Q: The target is an EVE domain-containing protein from Gammaproteobacteria, with this sequence: MRTIFWRVAYEDEQLGEILKSKALVLPDLSRWPIAKNKNEEKIVSELKVGHFVLMANFNPNNEIGTVKGVGKITKNDVGSVEVEWKRPIPSWSLTPNAQGGVQEWRNEGVFCFDAEPAKRYKLQALTSKLFTAHNK

The starting design is a 79-residue minibinder: DEALEELYDEADDAYDKYVNEGEGSEEDFFAEMKSLYKNYLSKAKKGSISKDEFGKYIYDFSGSFNEEAFIAYFKSKLQ

In silico complex, binder last:
Amino acid sequence: MRTIFWRVAYEDEQLGEILKSKALVLPDLSRWPIAKNKNEEKIVSELKVGHFVLMANFNPNNEIGTVKGVGKITKNDVGSVEVEWKRPIPSWSLTPNAQGGVQEWRNEGVFCFDAEPAKRYKLQALTSKLFTAHNK
Amino acid sequence: DEALEELYDEADDAYDKYVNEGEGSEEDFFAEMKSLYKNYLSKAKKGSISKDEFGKYIYDFSGSFNEEAFIAYFKSKLQ
Repeated sequence: MRTIFWRVAYEDEQLGEILKSKALVLPDLSRWPIAKNKNEEKIVSELKVGHFVLMANFNPNNEIGTVKGVGKITKNDVGSVEVEWKRPIPSWSLTPNAQGGVQEWRNEGVFCFDAEPAKRYKLQALTSKLFTAHNK
Repeated sequence: DEALEELYDEADDAYDKYVNEGEGSEEDFFAEMKSLYKNYLSKAKKGSISKDEFGKYIYDFSGSFNEEAFIAYFKSKLQ
């Protein structure tokens, strides 16, 4: 059973508050041309404990996805989604322009990575490193 | 060396505030790293670690797998 990763777009002004809140905040799905689960309640029902969320925005000019927050879902109580957030240093640059999937990044504010893109982006290795605490 | 231990302790605190508590911007984080290293250099008595070595320390708990690129980036931010 593979690790599940989600991409969630965000407003730049809200990111800090989202990370401090230890909760998941979905973007306004009505502003996206294609929203596969156009219903926020359906999307939230598919989020499970142990899934990872990448808070990531797409730059249409260079077609790069920039990840500024990574969360591990710790609880989902009927839409109350709790998340352990971490910020990568530096932010991650994912390259759908070179690796495929550009249309999903452009048109969908929330999507689940298929297995092949998750592997190509090395998301398991990146998240594992980020969530491993170093001890002094 | 007390100066080095202080550098790492303060860097760990700055890391936790940015990474785990979501405080500040990435720019703020690197400005703090620059300040901490400069202060460390003013206190080091028996020689000092390089920016490369300090960058390697931060790299080890970063979300990056490209050490060479990370250290170069880290050093550019501490100019």

How does it sit on the target?

A: All structures and binding outcomes here are computed by a model, not measured. The binder gathers around the target loop from Arg87 to Pro90. Binder Tyr15, Tyr18, Val19, Phe29, Phe30 and Phe70 surround target Ile89, while binder Phe65 rests against a target helix at Ala125, Leu126 and Lys129.

Q: What does V19S+F61K+F65A do?

A: Binder Val19 touches target Lys86 and Ile89 and shares a backbone hydrogen bond with Arg87. Binder Phe61 meets target His134, and Phe65 the target helix. The modelled interaction gets much weaker, with no reliable placement. Losing three hydrophobic side chains together is the likely cause.

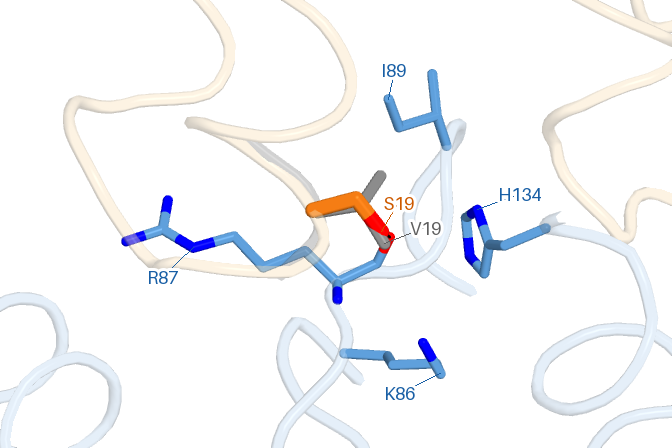
V19S near target Lys86, Arg87 and Ile89, with the old side chain gray, the new one orange and target residues blue. Dashes in these pictures mark polar contacts in a single prediction; the text counts only contacts that most of the models share.

Q: And V19M+F70E?

A: Binder Val19 changes along with Phe70, which lies against target Ile89 and Pro90. This variant ranks far lower, and its position is uncertain. A carboxylate probably suits that nonpolar patch poorly, though methionine may contribute.

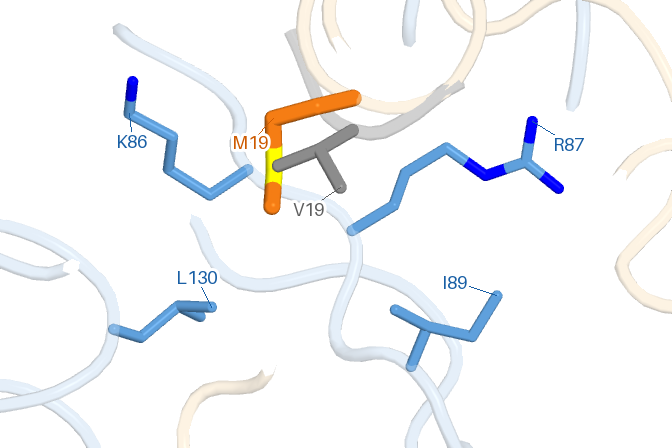
V19M beside target Lys86, Arg87 and Ile89.

Q: What about Y18D+S62D?

A: Binder Tyr18 leans on target Arg87 and Ile89, while binder Ser62 grazes target Ile89 and Lys129. The pair is predicted to weaken binding greatly. Despite the nearby positive charges, aspartate may be no substitute for a broad aromatic ring.

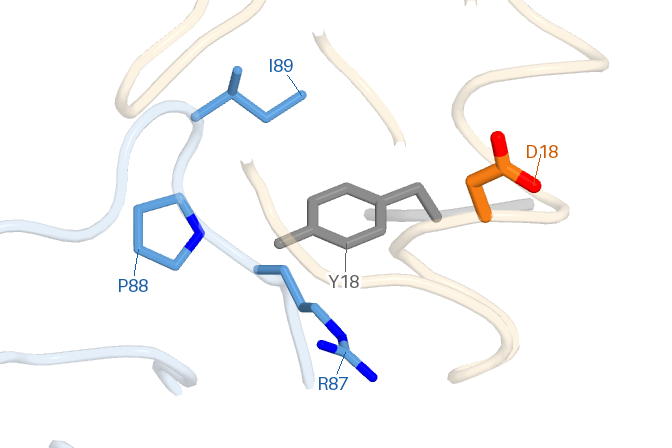
Y18D, overlaid on the earlier pose, near target Arg87, Pro88 and Ile89.

Q: How does G22F+Y59F fare?

A: Binder Gly22 hydrogen-bonds through its backbone to target Arg87, and binder Tyr59 hydrogen-bonds to target Lys129. The modelled interaction gets stronger, and both edits enter the working design. Phe22 now nestles against target Leu19, Lys20, Trp85, Lys86 and Arg87, while Phe59 only brushes Lys129. Binder Tyr18 gains a backbone hydrogen bond to target Arg87, although binder Val19 and Phe70 lose their contact with target Ile89. The new ring at 22 plausibly helps by covering nonpolar surface, including the hydrocarbon stems of lysine and arginine, but neither edit is tested alone.

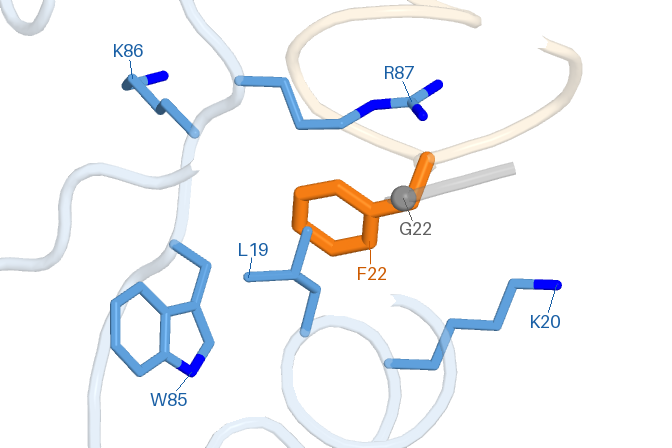
G22F among target Leu19, Lys20, Trp85, Lys86 and Arg87.

Q: What happens with Y15L+F29V+F59P?

A: Binder Tyr15 touches target Ile89 and His134, binder Phe29 also meets Ile89, and binder Phe59 skims target Lys129. The variant is far inferior by the score. Smaller side chains may loosen the enclosure of Ile89, and proline may distort the binder's third helix.

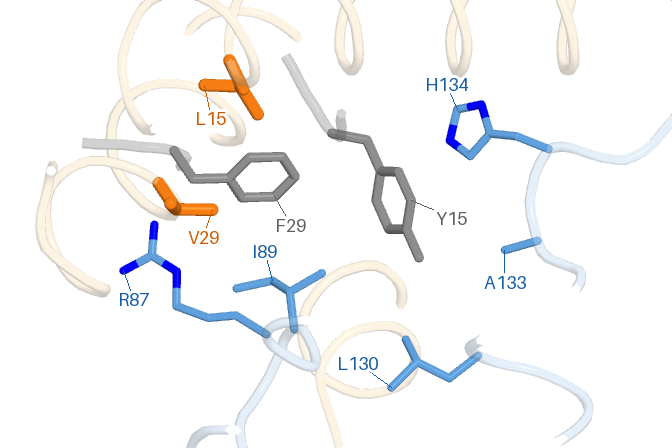
Y15L and F29V, overlaid on the earlier pose, near target Ile89, Leu130 and His134.

Q: And S25D+N39S+F65I?

A: Binder Ser25 and Asn39 have no consistent target contact, and binder Phe65 now rests only on target Leu126. This variant ranks higher, so all three edits join the working design. Ile65 reaches target Lys122, Ala125 and Leu126, Asp25 grazes target Arg87, and Ser39 stays out of the interface. Hydrogen bonds involving backbone also appear from binder Glu26, Phe59 and Gly63 to target Ser91, Lys129 and Ile89, respectively. Isoleucine may fit the helix more snugly, and aspartate may complement the arginine's charge, but their shares cannot be separated.

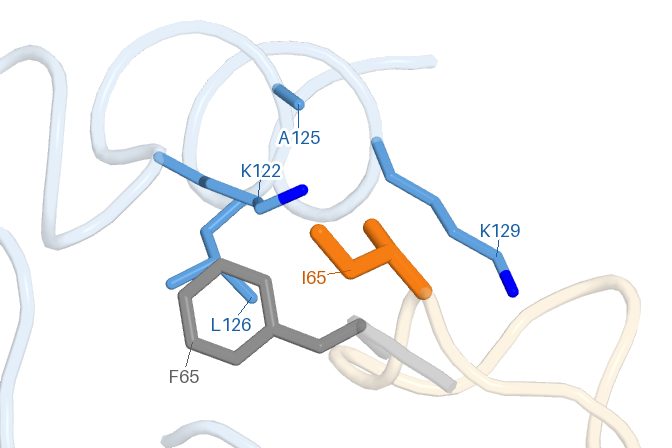
F65I, with the old binder overlaid on the new pose, beside target Lys122, Ala125, Leu126 and Lys129.

Q: What does E26K+F59Y do?

A: Binder Glu26 lies along target Ile89 and Pro90 and hydrogen-bonds to the backbone of Ser91. Binder Phe59 bonds through its backbone to target Lys129. Predicted binding weakens sharply. Lysine cannot accept a hydrogen bond as glutamate does, and the starting design accommodates Tyr59, so suspicion falls on E26K, without proof.

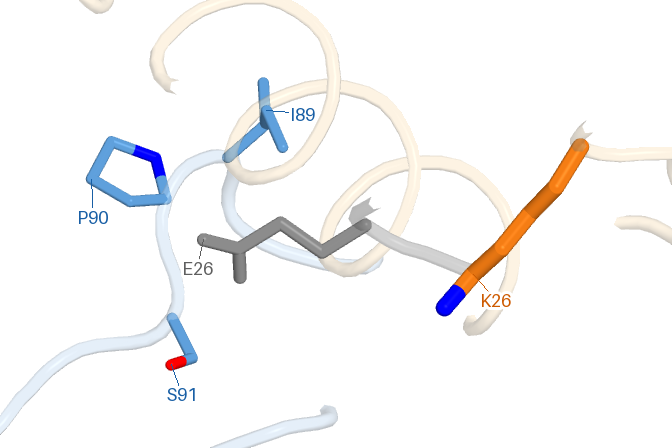
E26K, overlaid on the earlier pose, near target Ile89, Pro90 and Ser91.

Q: How about V19Y+G63Y?

A: Binder Val19 sits against target Lys86 and Arg87, and binder Gly63 makes backbone hydrogen bonds to target Ile89 and Trp92. The variant ranks far lower, with no dependable pose. Bulky rings could crowd both places where the backbones meet.

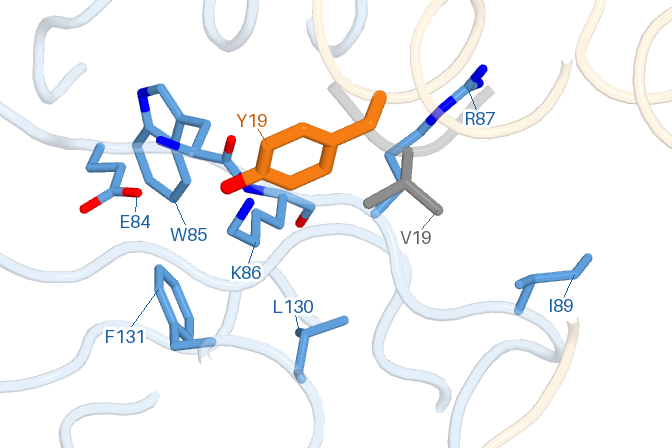
V19Y, overlaid on the earlier pose, near target Lys86, Arg87 and Leu130.

Q: And Y18D+N20V+F59E?

A: Binder Tyr18 covers target Arg87 and Ile89, while binder Asn20 and the Phe59 backbone hydrogen-bond to target Lys86 and Lys129, respectively. The modelled interaction gets much weaker. Lost aromatic packing is again plausible, and valine's side chain cannot hydrogen-bond.

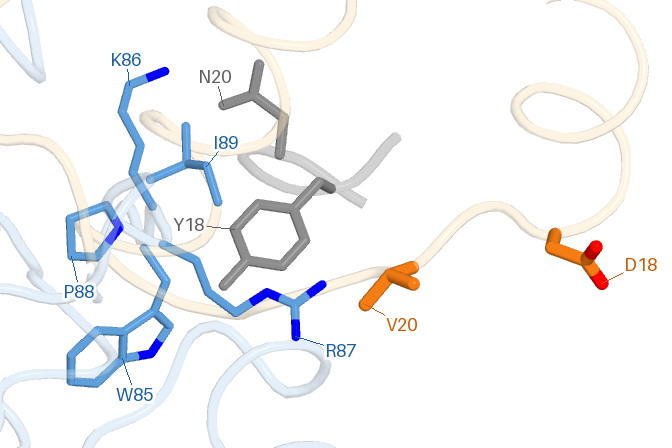
N20V and Y18D, overlaid on the earlier pose, near target Lys86, Arg87 and Ile89.

Q: What comes of V19E+N20G?

A: Both binder residues contact target Lys86, and Val19 also pairs with the backbone of target Arg87. These edits are predicted to weaken binding greatly. Glycine may loosen the end of the binder's first helix, while glutamate puts charge where valine supplies nonpolar contact.

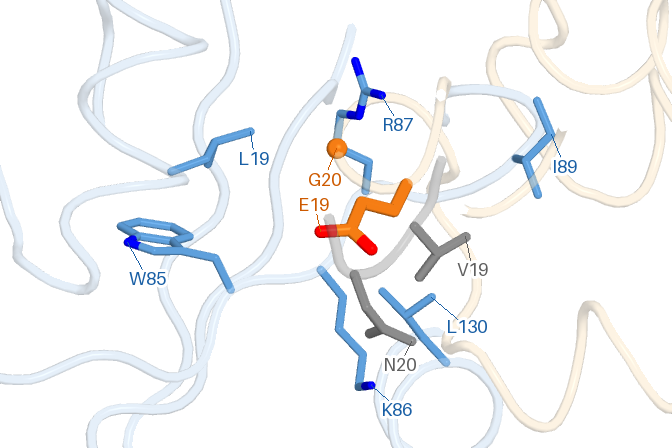
V19E and N20G, overlaid on the earlier pose, near target Trp85, Lys86 and Arg87.

Q: What about E26W+F59W?

A: Binder Glu26 contacts target Ile89 through Ser91, and binder Phe59 bonds to target Lys129. By the score, the variant is far inferior. As with lysine at 26, losing the hydrogen-bond acceptor may matter, or either tryptophan may be too large.

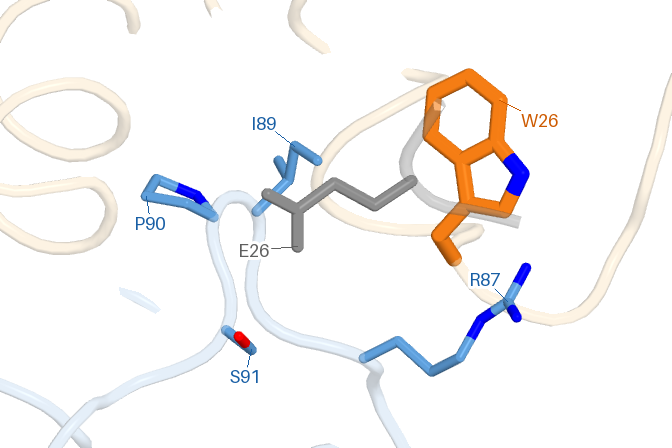
E26W, overlaid on the earlier pose, beside target Ile89, Pro90 and Ser91.

Q: And S62Y+S64D?

A: Binder Ser62 lightly touches target Ile89 and Lys129, and the backbone of binder Ser64 bonds to that lysine. This variant ranks much lower. The serines flank binder Gly63, so added bulk or charge could disturb that loop's hydrogen bonds.

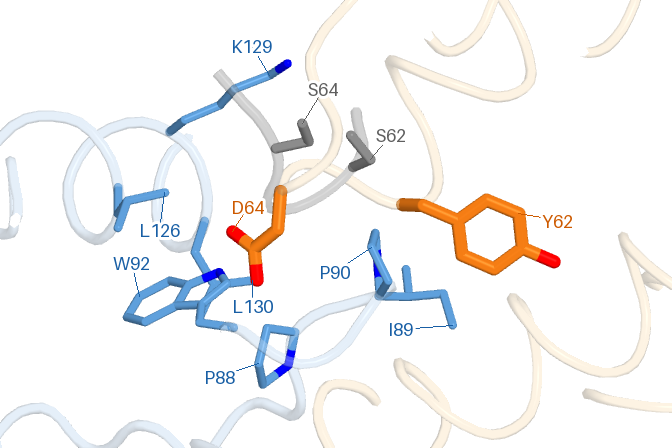
S64D and S62Y, overlaid on the earlier pose, near target Ile89, Trp92 and Lys129.

Q: How does E21Q+D25F+F59L fare?

A: Binder Glu21 and Asp25 only skim target Lys20 and Arg87, respectively, and binder Phe59 reaches target Lys129 through its backbone. The modelled interaction gets far weaker. These modest contacts do not explain such a drop, although removing two negative charges near basic residues might contribute.

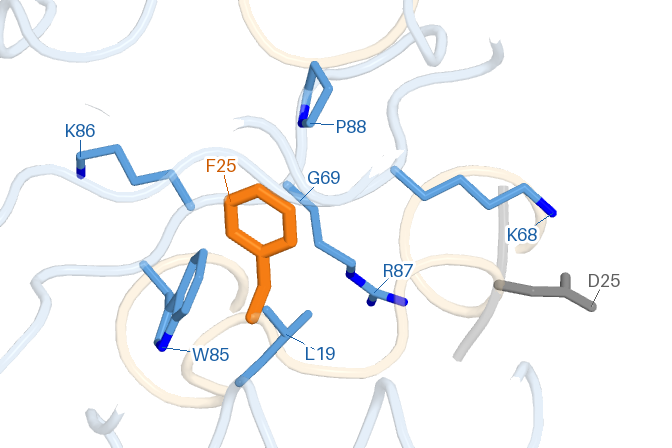
D25F, overlaid on the earlier pose, near target Lys86, Arg87 and Pro88.

Q: What does F22W+S62T do?

A: Binder Phe22 occupies the patch around target Leu19 and Trp85, and binder Ser62 grazes target Ile89 and Lys129. Predicted binding weakens greatly, conservative as both edits look. The patch may not fit a larger ring, or threonine's branch may strain the binder loop.

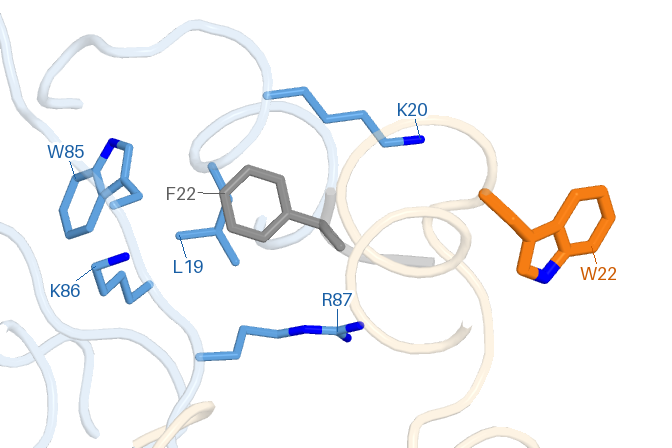
F22W, overlaid on the earlier pose, among target Leu19, Lys20, Trp85 and Arg87.

Q: And F22G+F61K+S64N?

A: Binder Phe22 covers that same patch, binder Phe61 touches target His134, and binder Ser64 bonds to target Lys129. The variant ranks far below the working design and has no reliable placement. Removing two aromatic contacts is a likely reason.

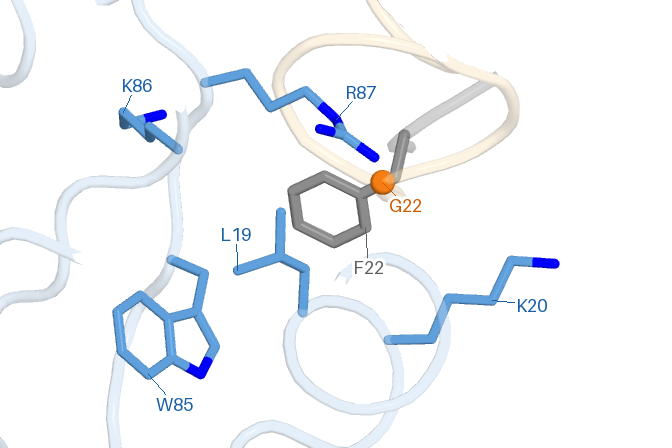
F22G near target Leu19, Lys20, Trp85 and Arg87.

Q: What about V19Y+E23Q?

A: Binder Val19 and Glu23 both make backbone hydrogen bonds to target Arg87, and the valine also presses against target Lys86 and Arg87. The modelled interaction gets much weaker. Tyrosine may again be too bulky. Every variant replacing Val19 ranks far lower, though each carries other edits too.

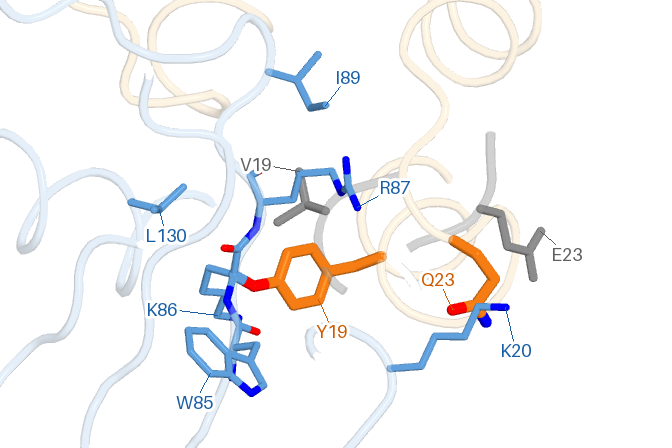
V19Y and E23Q near target Lys20, Lys86 and Arg87.

Q: Which design ranks highest overall?

A: The one carrying G22F+S25D+N39S+Y59F+F65I, which ranks far above the start and has a confidently predicted interface: DEALEELYDEADDAYDKYVNEFEGDEEDFFAEMKSLYKSYLSKAKKGSISKDEFGKYIFDFSGSINEEAFIAYFKSKLQ

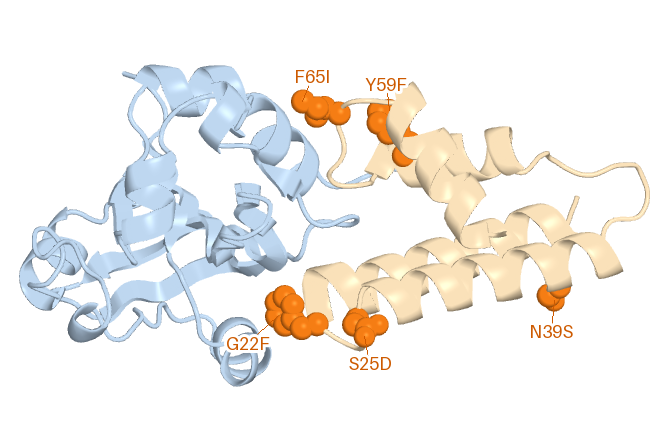
The whole final complex, with the target pale blue, the binder pale orange and side chains that differ from the start as orange spheres.

Q: So what does this target want from a binder?

A: The predictions favor aromatic binder residues at 15, 18, 29 and 30 around target Ile89, at 70 and 73 against target Pro90, and at 61 beside target His134. They favor phenylalanine at binder 22 for the patch around target Leu19 and Trp85, and isoleucine at binder 65 against the target helix.

Hydrogen bonds appear to align these contacts. On the binder, that means compact Val19 by target Arg87, polar Asn20 by target Lys86, the acceptor Glu26 by target Ser91, and small residues at 62 to 64 that let the backbone approach.

The predictions argue against shrinking or charging the hydrophobic contacts, adding bulk where the backbones meet, and assuming that an acid helps wherever a lysine or arginine is near. Since every variant combines edits, each preference for a single position remains an inference.